Mutating a minibinder against LolB

The starting design is an 87-residue, four-helix minibinder that sits across the strands and loops of its target, the outer-membrane lipoprotein LolB from Burkholderiales.

Target: MSGMLARRALLLAAALGLSACALPPRAPDTAGQPYWNGRLGLQVDGDKPQSFSAGFELRGAPQAGELSLYSPLGATLAQLRWAPGMAELQADGQRRQYPSIDALTQEATGTALPLPALFAWLDGQPADVPGWQADLSRIADGRLIARRSAPLPTAELRIVLQLP

Starting design: MEEAIRLFRRKGKELLRELETMDFEDEEKFRDYQQKELAFLEEMIKIFRENGLDDEEIERKYEEESRKVFKEFGLDFDEYLNFLFSQ

The binder's first three helices gather around a target loop bearing Pro72 and Leu73, while its fourth lies against target Phe52 and Leu77. Structures and binding changes alike are computed, not measured, with a model judging each variant's interface. Each trial mutates the parent sequence, the best binder so far.

Q: What does Q34K do in helix 2?

A: Predicted affinity decreases sharply. Gln34 only grazes target Arg39, and the lysine variant cannot be placed reliably. Repulsion between two positive charges is a plausible cause.

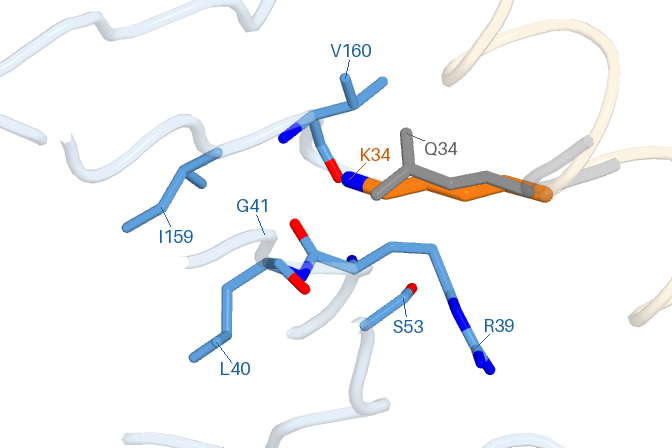
Q34K laid onto the parent pose, with the old side chain gray, the new one orange, and target residues, including Arg39 and Ser53, blue. These views use one predicted model apiece and draw its polar contacts as dashes; the text follows the consensus of the predictions, so the two can differ.

Q: How does Y62F fare in helix 3?

A: It brings a large predicted gain and becomes the parent sequence. Losing the hydroxyl removes a hydrogen bond to the backbone of target Leu73, but the ring now rests on both Leu73 and Gly74. The binder also shifts, bringing its Phe24 onto target Gly41 and Leu42, which may contribute.

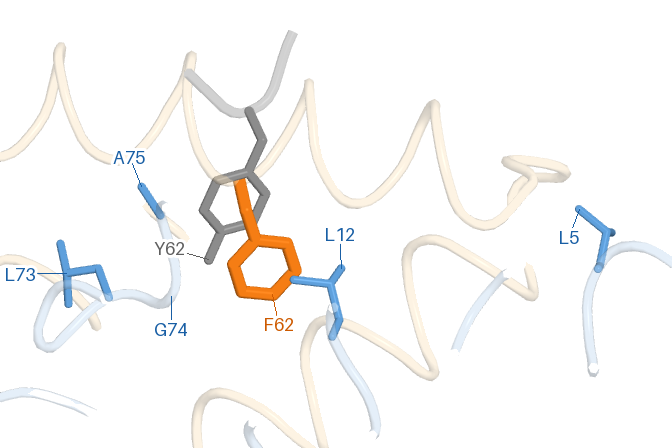
Y62F beside target Leu73, Gly74 and Ala75.

Q: What about F30L in helix 2?

A: It comes out far behind in the prediction. Phe30 lies against target Gly41 and Arg158, whereas leucine finds no lasting partner and the binder moves. The broad ring probably suits the flat surface over glycine.

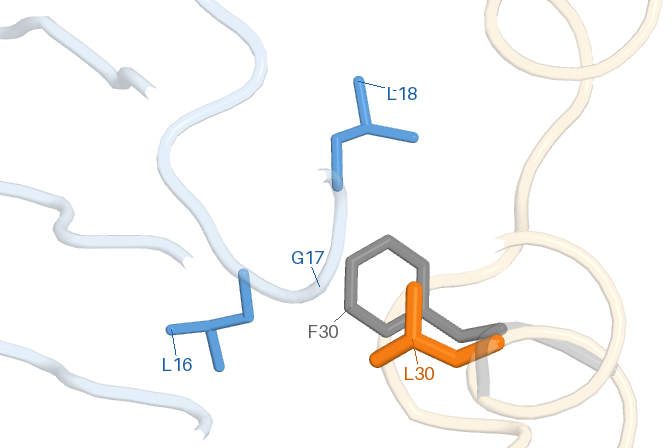
F30L near target Leu16, Gly17 and Leu18, with the parent laid onto the new pose.

Q: What follows from Y80F in helix 4?

A: A large predicted loss. Tyr80 touches target Phe52, Pro72 and Leu77 and hydrogen-bonds to the backbone of Ser53. Phenylalanine meets target Leu42 and Phe52 in an altered pose, suggesting that the hydroxyl helps position this helix.

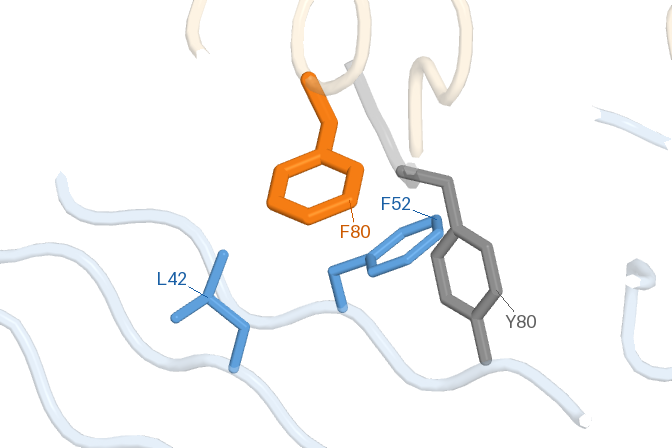
Y80F near target Leu42 and Phe52, with the parent laid onto the new pose.

Q: How does Q35N in helix 2 compare?

A: Predicted affinity increases, and the mutation is kept. Neither amide makes a consistent target contact. Binder Gln87 newly reaches target Leu42, but the contacts offer no clear explanation.

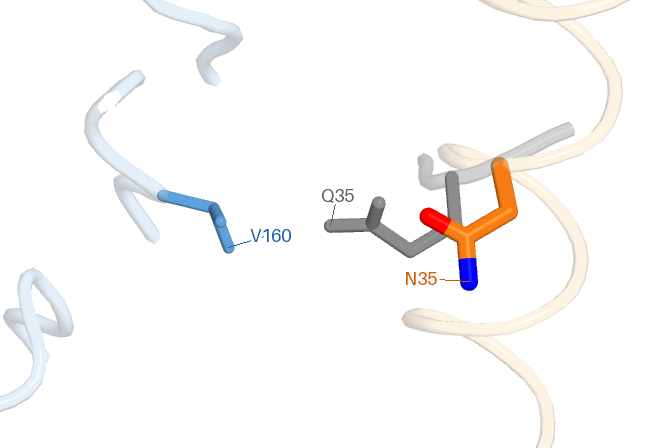
Q35N with target Val160.

Q: And F83T in helix 4?

A: The prediction is essentially level, so Phe83 stays. Threonine retains target Gln50 and Phe52 while giving up Val44 and Ser51, so a large ring seems optional here.

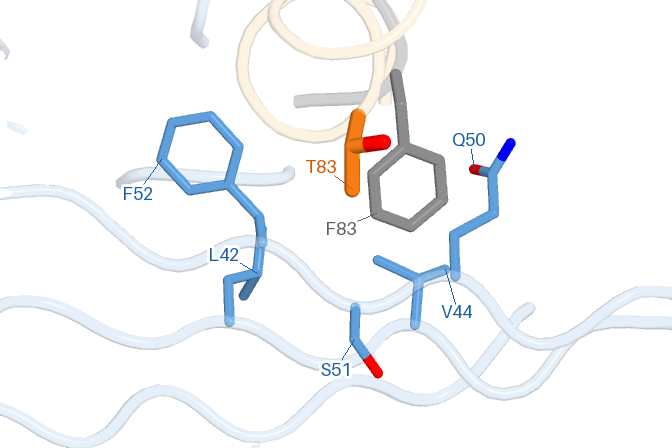
F83T beside target Val44, Gln50 and Phe52.

Q: What do L15S in helix 1, E25F in the following loop and F83D do together?

A: Predicted affinity decreases greatly. Ser15 only brushes target Leu73, where leucine had nestled, and Asp83 keeps just target Phe52. Phe25 presses on target Arg143, Ile145 and Arg158, where glutamate made only glancing contacts, and the pose changes. Lost hydrophobic packing may matter, but no single mutation can be blamed.

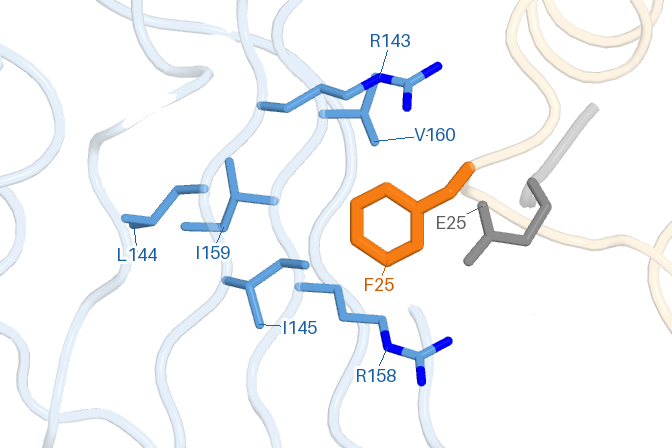
E25F near target Arg143, Ile145 and Arg158, with the parent laid onto the new pose.

Q: Where does L38F in helix 2 land?

A: Far behind in the prediction. Leu38 rests on target Arg39, and phenylalanine adds Gly38 and Gln162. However, binder Leu41 and Ser66 lose their contacts with target Leu73 and Ser71, so the extra bulk may loosen the hold on that loop.

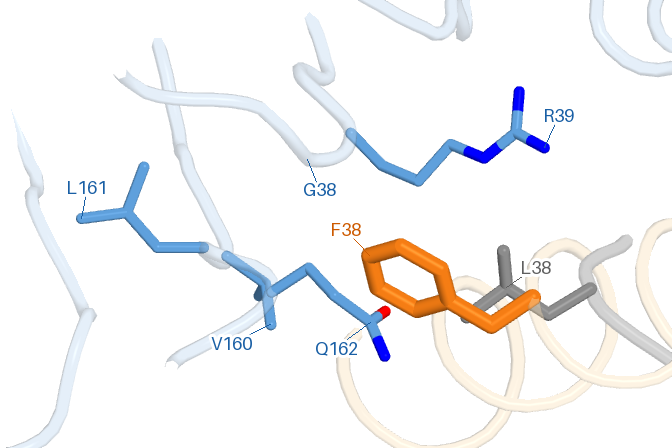
L38F beside target Gly38, Arg39 and Gln162.

Q: What comes of combining F8Y, R31Y and L84F, in helices 1, 2 and 4?

A: A predicted gain, and all three enter the parent sequence. Tyr8 trades packing against target Leu73 for a hydrogen bond to its backbone. Tyr31 replaces a positive charge near target Arg143, hydrogen-bonding to that arginine and leaning on it and Val160. Phe84 adds target Leu40 and Leu69 to leucine's contacts with Leu42, Phe52 and Leu113. This trial cannot divide the credit.

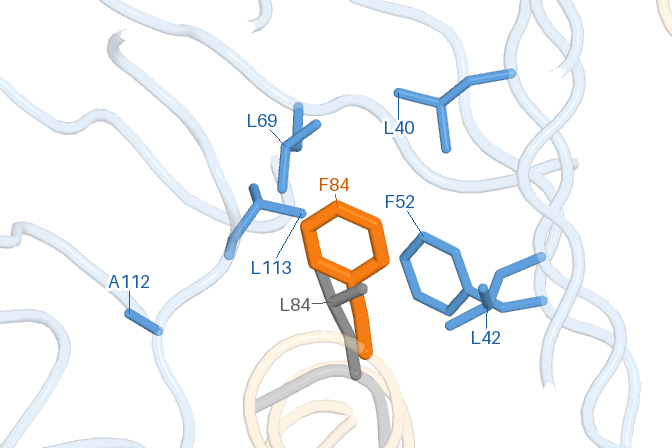
L84F among target Leu40, Leu42, Phe52, Leu69 and Leu113.

Q: What is the effect of E37L in helix 2?

A: Predicted affinity decreases steeply. Glu37 forms a salt bridge with target Arg39 and a hydrogen bond with Ser53. Leucine can make neither, and no convincing pose emerges, suggesting that these bonds anchor the binder.

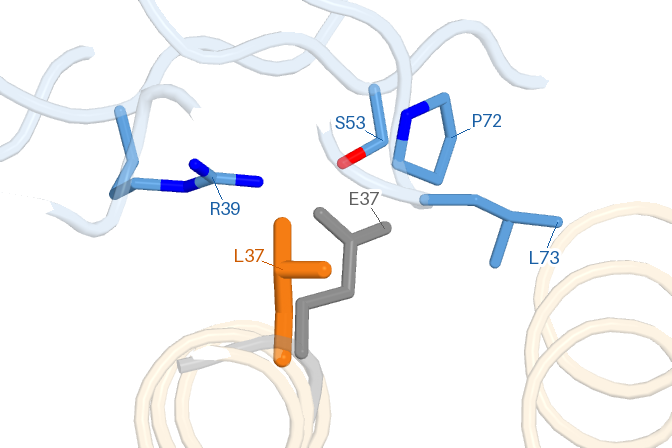
E37L laid onto the parent pose, near target Arg39, Ser53 and Pro72.

Q: How about L19A in helix 1?

A: It comes out behind in the prediction. Leu19 covers target Ser51 and Ser53, which alanine is apparently too short to reach.

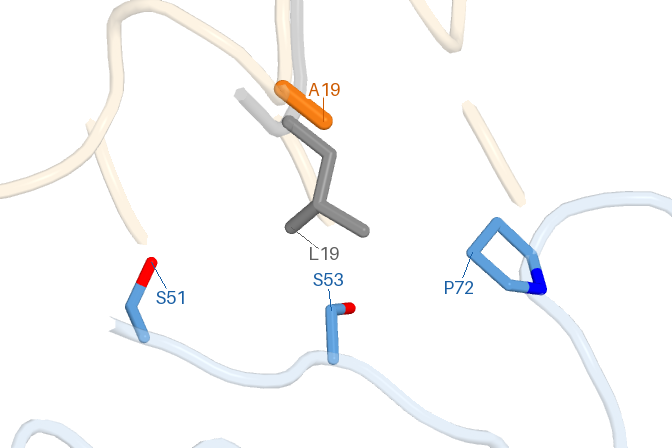
L19A beside target Ser51, Ser53 and Pro72.

Q: What does Y31A change?

A: It gives a predicted loss. Alanine forfeits the hydrogen bond to target Arg143 and the packing against it and Val160. Tyrosine therefore seems useful, though this does not test it against the original arginine.

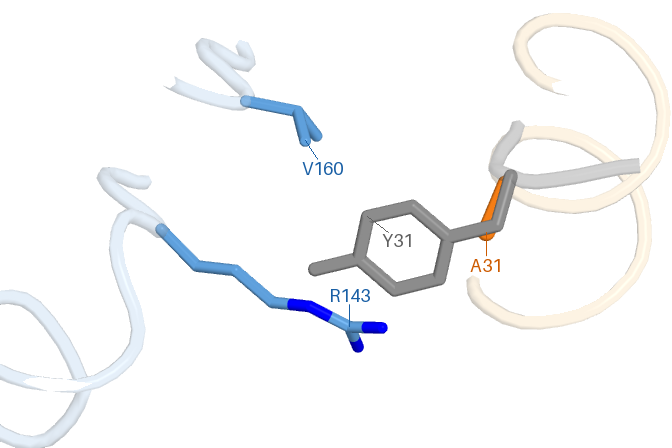
Y31A with target Arg143 and Val160.

Q: How does F85K do in helix 4?

A: Predicted affinity decreases. Phe85 sits against target Leu69, Leu80 and Thr109, while lysine instead forms a salt bridge with target Asp92. That charge pair probably cannot repay the lost nonpolar contact.

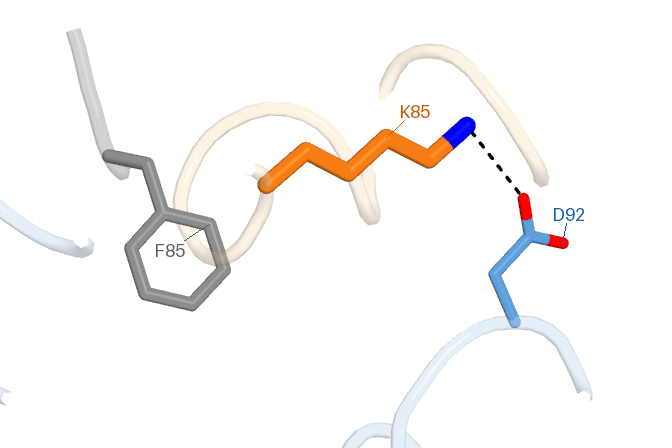
F85K near target Asp92, with the parent laid onto the new pose.

Q: What happens when F84L restores the original leucine?

A: Predicted affinity is about unchanged, and Phe84 stays. Leucine loses target Leu40 and Leu69 but retains Leu42, Phe52 and Leu113. The triple mutant's earlier gain thus likely owes more to F8Y, R31Y or both.

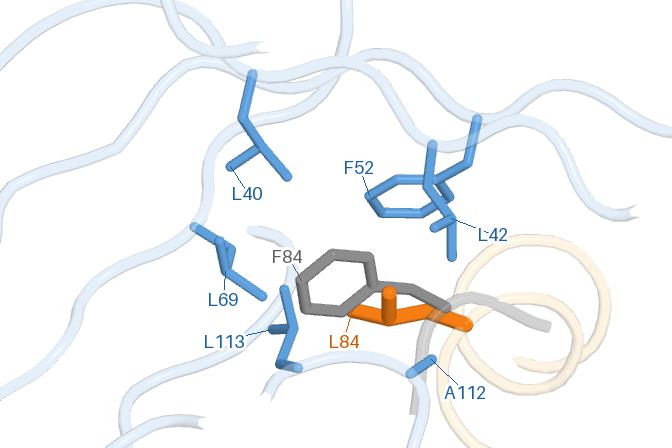
F84L among target Leu40, Leu42, Phe52, Leu69 and Leu113.

Q: How do F30P, Q34T and Y80W fare together?

A: The predicted loss is large. Pro30 gives up the ring's contacts with target Leu40, Gly41 and Arg158, and proline may distort helix 2. Thr34 lacks glutamine's hydrogen bonds to target Arg39 and Ser53. Trp80 still bonds to the backbone of target Ser53 but leaves Pro72 and Leu77. Any of these could contribute.

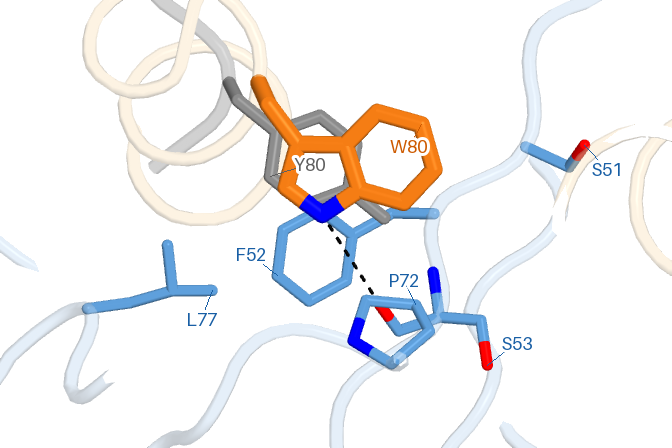
Y80W beside target Phe52, Ser53, Pro72 and Leu77.

The best design overall carries F8Y, R31Y, Q35N, Y62F and L84F. It comes out far ahead of the start in the prediction, with a confidently modelled interface.

Final design: MEEAIRLYRRKGKELLRELETMDFEDEEKFYDYQNKELAFLEEMIKIFRENGLDDEEIERKFEEESRKVFKEFGLDFDEYLNFFFSQ

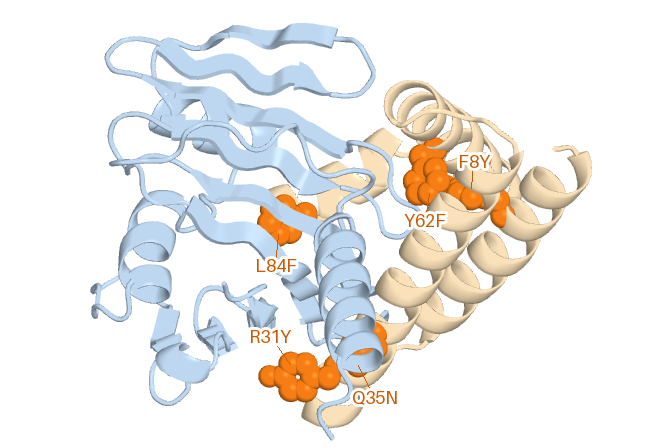
The final complex, with the target pale blue, the binder pale orange and the mutated side chains as orange spheres.

The predictions favor a binder that surrounds the target's Pro72 to Gly74 loop with nonpolar side chains, with phenylalanine preferred to tyrosine at binder position 62. Along the target's strands, they favor the binder's aromatic Phe30 and Tyr31 and the reach of its Leu19. In helix 4, hydrophobic Phe85 beats lysine, while position 84 accepts leucine or phenylalanine and 83 tolerates threonine. Binder Asn35 is preferred for unclear reasons.

The modelled interface also appears to rely on polar anchors: binder Glu37 and Gln34 facing target Arg39 and Ser53, and binder Tyr80 bonding to that serine's backbone. The predictions argue against removing those bonds, placing lysine at 34, shrinking the side chains at 19, 30 or 31, or putting a bulky ring at 38.